# Fitting a nanobody to a strand and helix site on a PqqD family protein

An exposed β-strand asks two things of a binder: a backbone that can hydrogen-bond along it, and side chains that suit the surface around it. On this bacterial PqqD family protein, that surface mixes aromatic and aliphatic groups with polar ones and runs on into neighbouring helices. Our binder is a 124-residue nanobody. All structures and binding effects here come from evaluating modelled interfaces, and none is measured.

Target sequence: METIDTILDFLRREGRLTELAVSPSGFVFDPRSGQSYTLNPTGVFFLTQLRDGGDAATAASAAAEQFGVSCALTRGAVEGFVRQLKRVLA

Starting nanobody: DVQLVESGGGLVHPGGSLRLSCAASGRTFSLNLMGWFRQAPGKDREFVAAIRWRSGTTYYADSVQGRFTISRDNDKNSVYLQMNSLKPEDTAVYYCAAQGSGKVPGGLSPIDYWGRGTQVTVSS

A model of the two together, with the target as the first chain:
């Protein structure tokens, strides 16, 4: 099982996070695949944090504060999000 | 599954109006949302407008806000895009799109169903 840091390094090296066109409402276009998606508010928040160079731990802490939930919950959520990005974008 | 059929495209002068229709058939009660995307020659497909299937909440791209209106007709199982104050830059193939109730955890859900597209041309 790849670590979250390894996955993020890959996505960043490949330009995948910055390449996505993301609307504030969560409509996403990937120009490389031609696919479109929706992204829920938590996912928009995570993508913004990770796009700006933040690590997963920082994104999880910021989300816990932003959404008023435990950091343990947001750590699991960001991990799942990053793994989903790899499945969809790699 | 869901099938989508667009109609209403055509040629119109700048400042004019068109109304696009998209008729949905099949398992429409399982939809999350329906909407419209467009693709101009040489450009990427871009989001235009969407409506949540159950709540009726609407979303618009900045470039069309205030000029385009998306709506739903419950009797005809259809969505519409009223396009006013059309500009040449609105010229594109317009695709009706729909998203089923997704099974993908983590919040990134693909848009699964697409119509064949209808051409809109805004030209003097």
């Amino acid at each position: 099982m790849e670590t979250i840091d390894t996955i993020l390094d890959f996505l960043r090296r490949e330009g995948r996070l910055t390449e996505l066109a993301v609307s504030p409402s969560g409509f996403v276009f990937d120009p490389r695949s031609g696919q479109s998606y929706t992204l829920n508010p938590t996912g928009v928040f995570f993508l913004t944090q990770l796009r700006d160079g933040g690590d997963a731990a920082t994104a999880a802490s910021a989300a816990a504060e932003q959404f008023g939930v435990s950091c343990a919950l947001t750590r699991g959520a960001v991990e799942g999000f990053v793994r989903q990005l790899k499945r969809v974008l790699a | 599954d869901v099938q989508l059929v667009e109609s209403g495209g055509g040629l119109v002068h700048p400042g004019g109006s068109l109304r696009l229709s998209c008729a949905a058939s099949g398992r429409t009660f399982s939809l999350n949302l329906m909407g419209w995307f467009r693709q101009a020659p040489g450009k990427d497909r871009e989001f235009v407008a969407a409506i949540r299937w159950r709540s009726g909440t609407t979303y618009y791209a900045d470039s069309v806000q205030g000029r385009f209106t998306i709506s739903r007709d419950n009797d005809k199982n259809s969505v519409y895009l009223q396009m006013n104050s059309l500009k040449p830059e609105d010229t594109a193939v317009y695709y009706c799109a729909a998203q089923g109730s997704g099974k993908v955890p983590g919040g990134l859900s693909p848009i699964d169903y697409w119509g064949r597209g209808t051409q809109v041309t805004v030209s003097s």

Numbering is sequential along each chain and follows no antibody scheme. At the start, the binder's CDR3 runs along target residues Ser36 to Asn40, while CDR1, CDR2 and part of the framework cover target Phe27. Each variant is built on the best design so far, the incumbent, and compared with it.

## 1. Gly107Ala + Leu108Lys

In CDR3, Gly107 forms a backbone hydrogen bond with target Asn40. Leu108 lies against target Tyr37, Leu39, Gln84 and Val88, and its backbone bonds to Gln84. The binder with both substitutions is predicted to underperform the incumbent by a wide margin.

No reliable pose emerges. Putting a charge into a mostly hydrophobic pocket is the likelier problem, though neither substitution is tested alone.

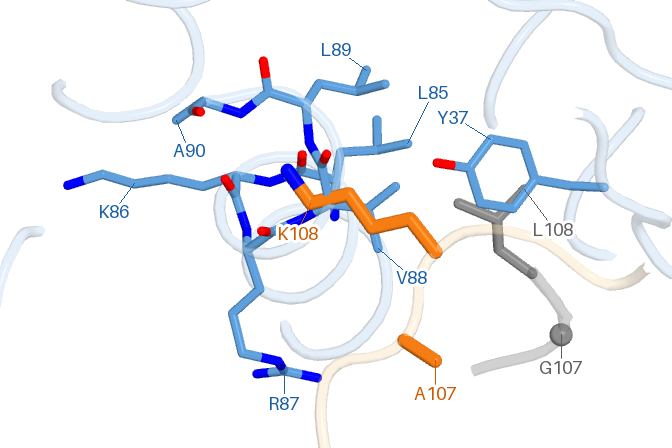
Leu108Lys + Gly107Ala laid onto the earlier pose near target Tyr37, Leu85 and Val88, with old side chains gray, new ones orange and target residues blue. Here and below, any dashes link polar atoms that lie close in one sampled model; the text follows the consensus of the predictions, so the two can differ.

## 2. Gly106Arg

Gly106 in CDR3 only grazes target Asn40, Phe81 and Gln84. If arginine is engineered in here, the target is expected to find the binder a looser partner.

Arg106 merely brushes target Gly80, Phe81 and Gln84. It probably brings a flexible, charged side chain close to the helix without earning anything in return.

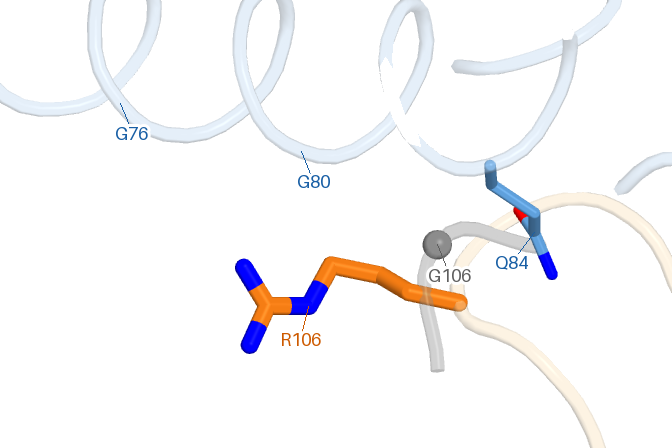
Gly106Arg with target Gly76, Gly80 and Gln84.

## 3. Gly106His

The same lightly engaged glycine becomes histidine. The prediction is that Gly106His leaves binding essentially unchanged.

The ring settles against target Gly80, so there is room for a side chain, but this contact apparently adds little. Gly106 stays.

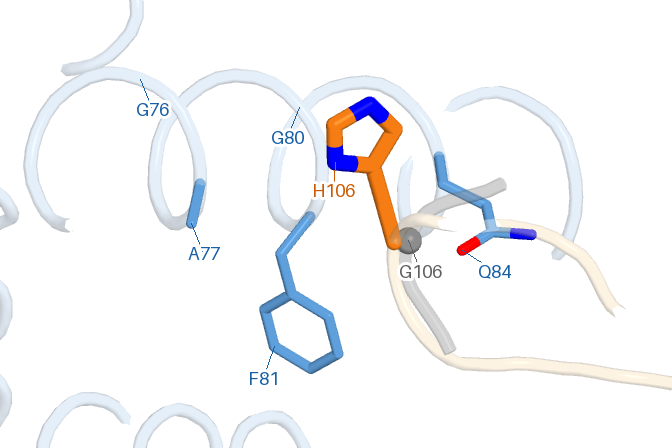
Gly106His with target Ala77, Gly80, Phe81 and Gln84.

## 4. Pro110Trp

Pro110 in CDR3 rests on target Tyr37, between binder residues that hydrogen-bond to the target strand. With tryptophan here, computed binding is sharply down against the incumbent.

The complex cannot be modelled with confidence. An indole may be too bulky to fit while the neighbouring backbone stays paired.

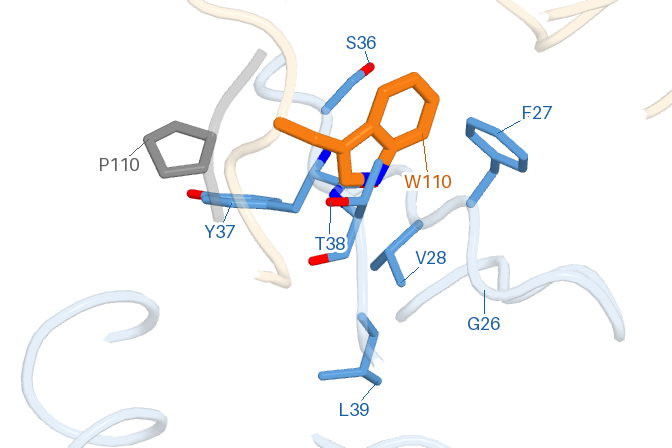
Pro110Trp laid onto the earlier pose, with target Ser36, Tyr37 and Thr38.

## 5. Ser109Arg + Pro110Arg

Ser109 in CDR3 pairs its backbone with target Thr38, next to Pro110 on target Tyr37. The complex with this double variant is predicted to bind more tightly than the incumbent.

Arg109 keeps the backbone bond, and Arg110 lies along target Gln35 as well as Tyr37. Arginine's long, flexible chain may suit this partly polar surface, but the gain cannot be assigned to either substitution. Both carry forward.

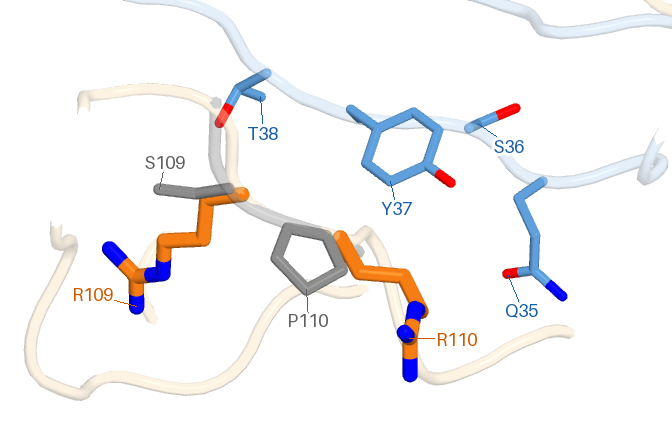
Ser109Arg + Pro110Arg with target Gln35, Ser36, Tyr37 and Thr38.

## 6. Arg110Trp

Here tryptophan replaces the arginine that covers target Gln35 and Tyr37. In the model, the binder with Arg110Trp falls far short of the incumbent.

Again there is no trustworthy pose. Tryptophan fares badly whether it replaces proline or arginine, which points to its own size and shape.

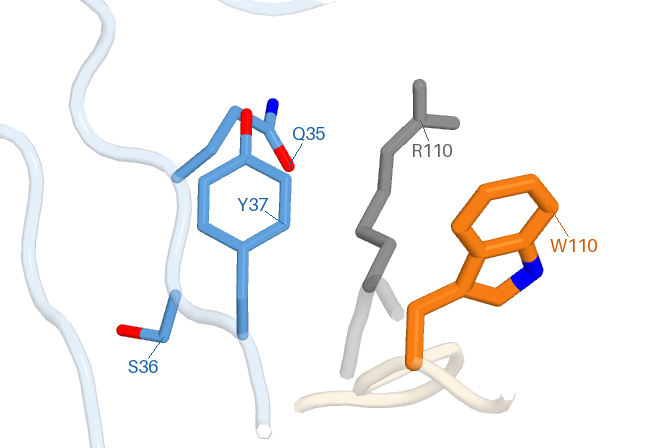
Arg110Trp laid onto the earlier pose, with target Gln35, Ser36 and Tyr37.

## 7. Leu108Ile

Leu108 occupies the pocket formed by target Tyr37, Leu39, Gln84 and Val88. Given isoleucine instead, the target is expected to find the binder a tighter partner.

Ile108 still touches Tyr37, Leu39 and Gln84, but loses the Val88 contact and the backbone bond to Gln84, so the contacts do not explain the gain. A β-branched residue might favor the extended backbone in this version of the loop. Ile108 joins the incumbent.

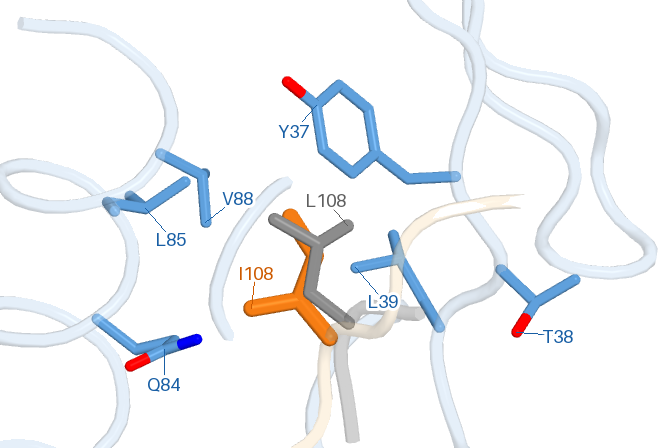
Leu108Ile with target Tyr37, Leu39, Gln84 and Val88.

## 8. Arg110His

In the current incumbent, Arg110 touches only target Tyr37. My reading of the prediction is that histidine leaves binding about where it is.

His110 contacts target Tyr37 and Gln35 and hydrogen-bonds to the latter, perhaps just replacing a bond to water. A small polar ring is thus tolerated, and arginine's charge looks dispensable. Arg110 is retained.

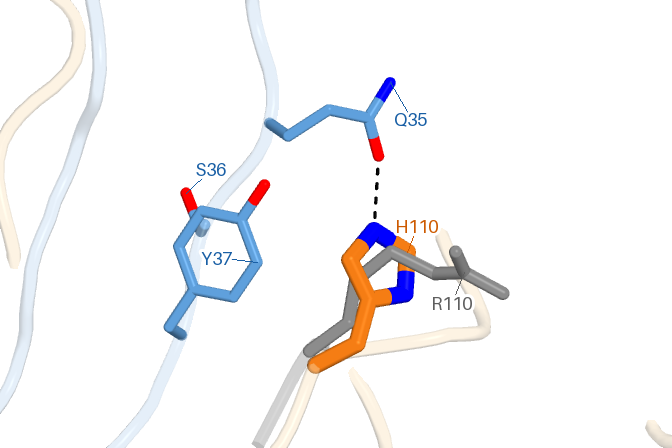
Arg110His with target Gln35, Ser36 and Tyr37.

## 9. Gly107Tyr

Gly107 contributes its backbone bond to target Asn40 and has no side chain to offer the nearby helices. With tyrosine here, computed binding is up against the incumbent.

Tyr107 preserves that bond, packs against target Thr42, Gly80 and Phe81, and adds a backbone hydrogen bond to Gln84. Binder Ile108 also reaches target Val88. The ring probably fills unused space, with Gly80 leaving the helix surface open to it. Tyr107 carries forward.

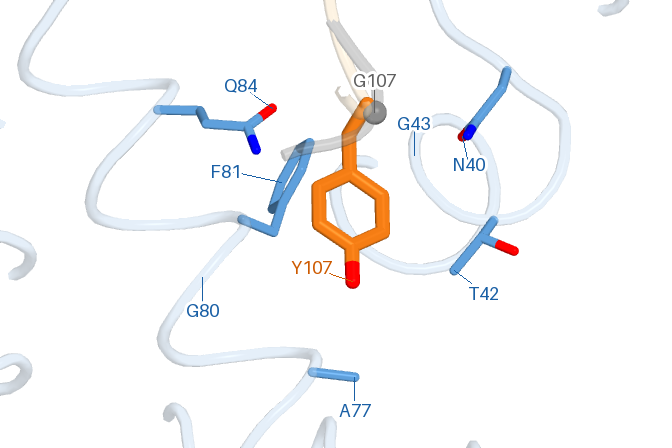
Gly107Tyr with target Asn40, Thr42, Gly80, Phe81 and Gln84.

## 10. Leu33Ser

Leu33 in CDR1 is one of the binder residues surrounding target Phe27. The complex with the Leu33Ser variant is predicted to bind much less tightly than the incumbent.

The model finds no convincing arrangement. A short, polar serine presumably leaves a gap in the hydrophobic cover over Phe27.

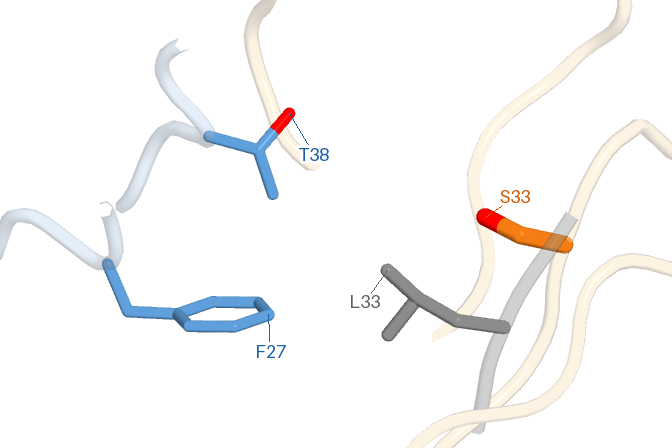
Leu33Ser with target Phe27 and Thr38.

## 11. Tyr107Ile

Tyr107 covers target Thr42, Gly80 and Phe81, while its backbone bonds to Asn40 and Gln84. The binder with isoleucine here is predicted to underperform the incumbent.

Ile107 keeps those backbone bonds and touches Asn40 and Phe81, but no longer reaches Thr42 or Gly80. Binder Ile108 loses target Val88 too. Hydrophobicity alone seems insufficient without the reach of the flat ring.

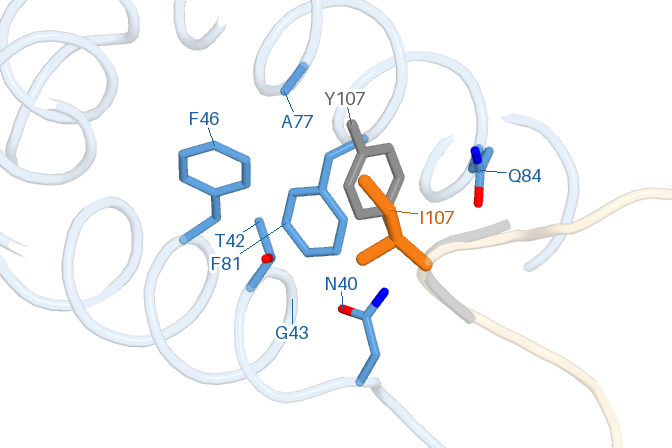
Tyr107Ile with target Asn40, Thr42, Phe81 and Gln84.

## 12. Ile108Leu

This substitution restores the original leucine where Ile108 now contacts target Tyr37, Leu39, Gln84 and Val88. The target is expected to find the binder an essentially unchanged partner.

Leu108 packs against Tyr37, Leu39 and Val88 and bonds to Gln84 through its backbone. Binder Tyr107 gains contact with target Asn40 and a hydrogen bond to the backbone of Ala77. Isoleucine's earlier advantage therefore seems to depend on context, since either isomer serves beside Tyr107. Ile108 stays.

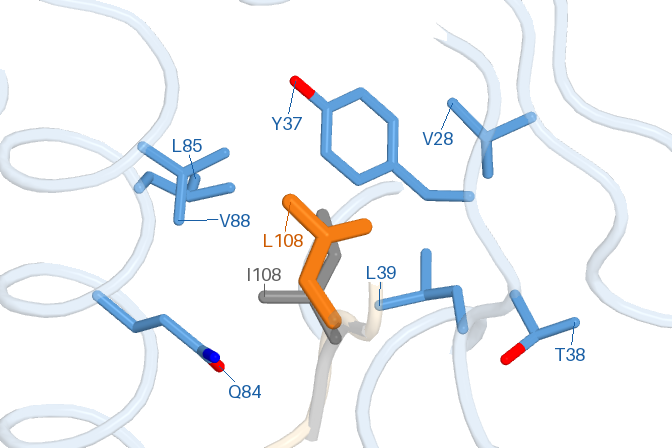
Ile108Leu with target Tyr37, Leu39, Gln84 and Val88.

## 13. Ile108Tyr

Next an aromatic ring replaces the isoleucine between target Tyr37, Leu39, Gln84 and Val88. The calculation suggests that Ile108Tyr weakens binding greatly.

Tyr108 keeps those neighbours, adds target Phe81 and Leu85, and makes a backbone bond to Gln84. Binder Tyr107 also bonds to the target's Ala77 backbone. The extra contacts do not account for the loss, and I suspect crowding or a poorly satisfied buried hydroxyl.

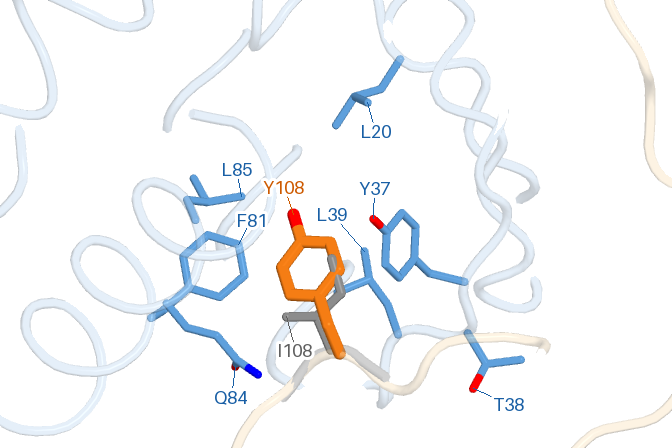
Ile108Tyr with target Tyr37, Leu39, Phe81, Gln84 and Leu85.

## 14. Leu33Trp

Back in CDR1, the leucine against target Phe27 becomes tryptophan. For Leu33Trp, modelled binding is far down against the incumbent.

Trp33 touches target Phe27 and Thr38, and its neighbours' contacts shift. Binder Tyr59 loses Phe27, binder Phe37 trades target Ser36 for Phe27, and binder Gln99 packs against Thr38. The indole likely disturbs a fitted cluster. Together with the serine result, this suggests a narrow size preference at position 33.

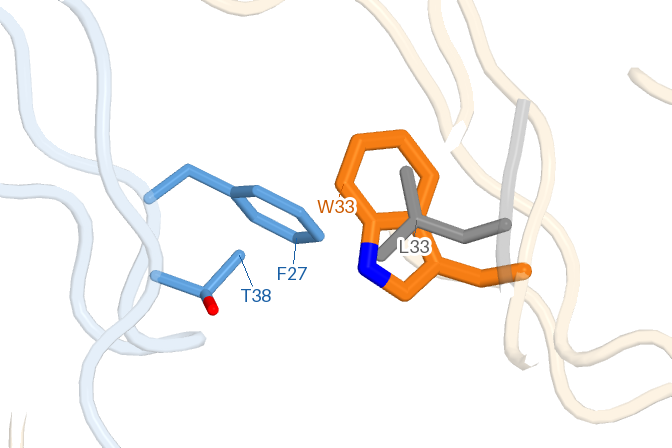
Leu33Trp with target Phe27 and Thr38.

## 15. Leu33Lys + Ile108Ser

Leu33 covers target Phe27, while Ile108 fills the pocket by target Tyr37 and Leu39. The complex with both replaced is predicted to bind far less tightly than the incumbent.

No dependable pose results. Each substitution puts a polar group into a hydrophobic contact, so either or both could be responsible.

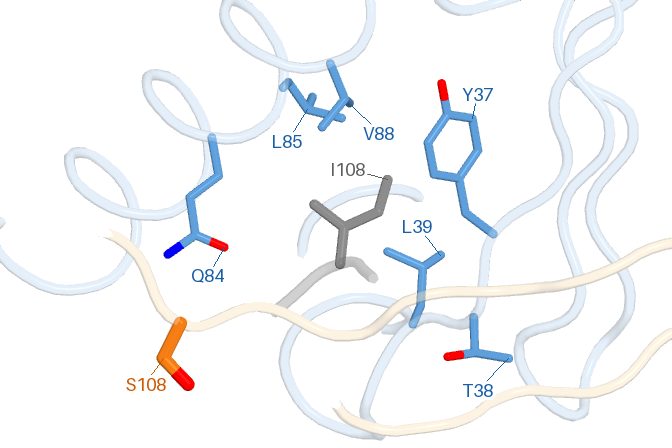
Ile108Ser laid onto the earlier pose, with target Tyr37, Leu39, Gln84 and Val88.

## 16. Gln99Ile + Tyr107Glu

Gln99 in CDR3 hydrogen-bonds to target Thr38, and Tyr107 lies against target Thr42, Gly80 and Phe81. The binder with this pair is expected to trail the incumbent badly.

Its placement on the target is uncertain. Isoleucine cannot make glutamine's side-chain hydrogen bonds, and glutamate swaps a packing ring for a charge. Both are plausible costs, and this variant cannot separate them.

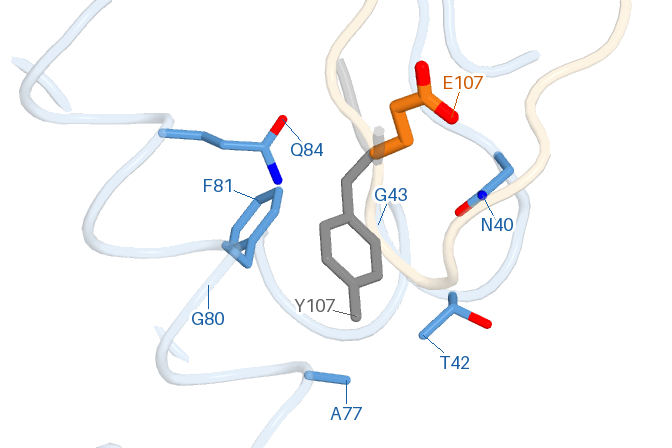
Tyr107Glu with target Asn40, Thr42, Gly80 and Phe81.

## 17. Tyr59Gln + Ile108Thr

Tyr59 in CDR2 rests on target Ser25 and Phe27, and Ile108 sits by target Tyr37, Leu39, Gln84 and Val88. With these substitutions, the target is predicted to find the binder a much looser partner.

The model does not settle on a credible complex. Threonine keeps the β-branch but is smaller and more polar, while glutamine removes a ring from beside Phe27. Lost packing at either site could explain the result.

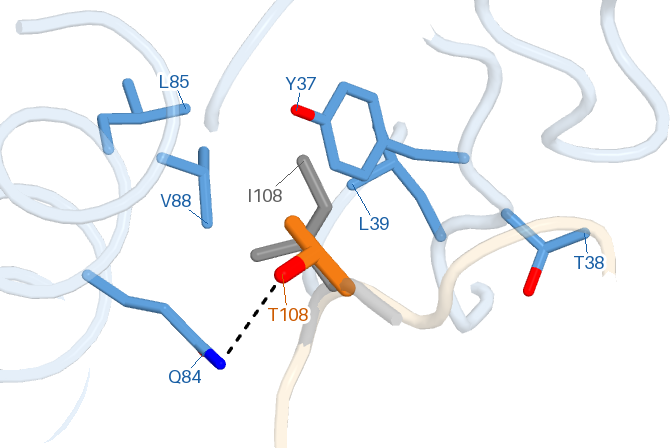
Ile108Thr with target Tyr37, Leu39, Gln84 and Val88.

## 18. Ile111Lys

Ile111 in CDR3 pairs its backbone with target Ser36 and packs along Ser36, Tyr37 and Thr38. The prediction is that lysine here weakens binding severely.

No well-defined pose remains. Lysine could in principle make the same backbone bond, so the likely costs are the loss of compact packing and a charge held against the strand.

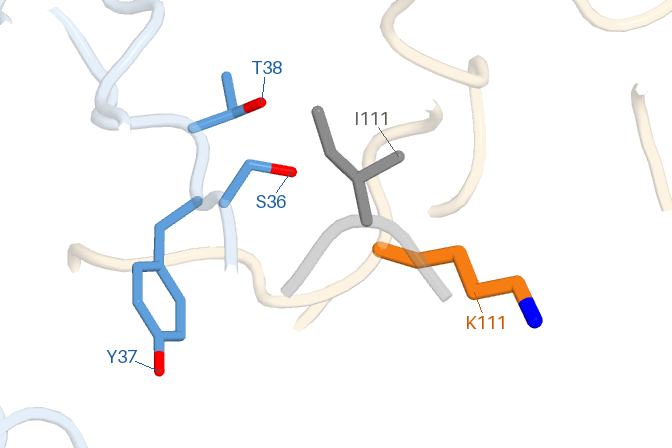
Ile111Lys with target Ser36, Tyr37 and Thr38.

## The resulting design and what this target wants

The best design is the one from variant 9, carrying Gly107Tyr + Leu108Ile + Ser109Arg + Pro110Arg. It is predicted to bind far better than the starting nanobody, and its interface is modelled with confidence.

Final nanobody: DVQLVESGGGLVHPGGSLRLSCAASGRTFSLNLMGWFRQAPGKDREFVAAIRWRSGTTYYADSVQGRFTISRDNDKNSVYLQMNSLKPEDTAVYYCAAQGSGKVPGYIRRIDYWGRGTQVTVSS

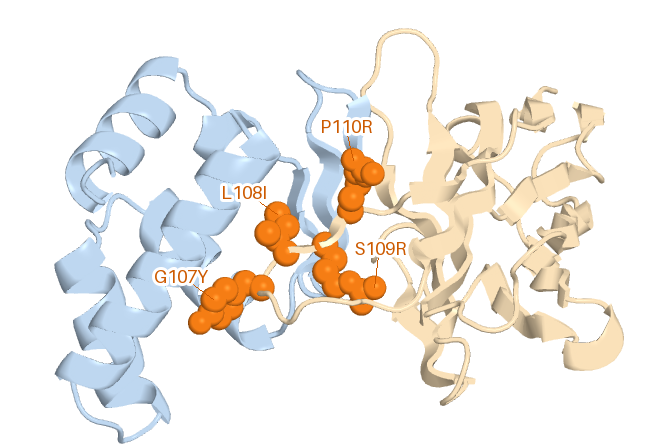
The whole final complex, with the target pale blue, the binder pale orange and the side chains that differ from the start as orange spheres.

The predictions favor a CDR3 whose backbone at positions 107, 109 and 111 pairs with target Asn40, Thr38 and Ser36. Along that stretch, they favor tyrosine at 107 to reach the helices, isoleucine or leucine at 108 for the pocket by target Tyr37 and Leu39, and isoleucine over lysine at 111. Arginines at 109 and 110 help as a pair, with histidine about as good at 110. Neither substitution at 106 improves on glycine.

Around target Phe27, the predictions favor keeping binder Leu33, alongside Phe47, Ala50 and Tyr59. Phe47 and Ala50 are untested, and Tyr59 and the Thr38-binding Gln99 are changed only in combinations, so their individual importance is inferred from contacts.

The substitutions to avoid are tryptophan at 33 or 110, tyrosine at 108, arginine at 106 and serine at 33, and probably polar or charged residues at 108 and 111. In these models, the target wants its strand paired and its hydrophobic patches covered by side chains of matching size.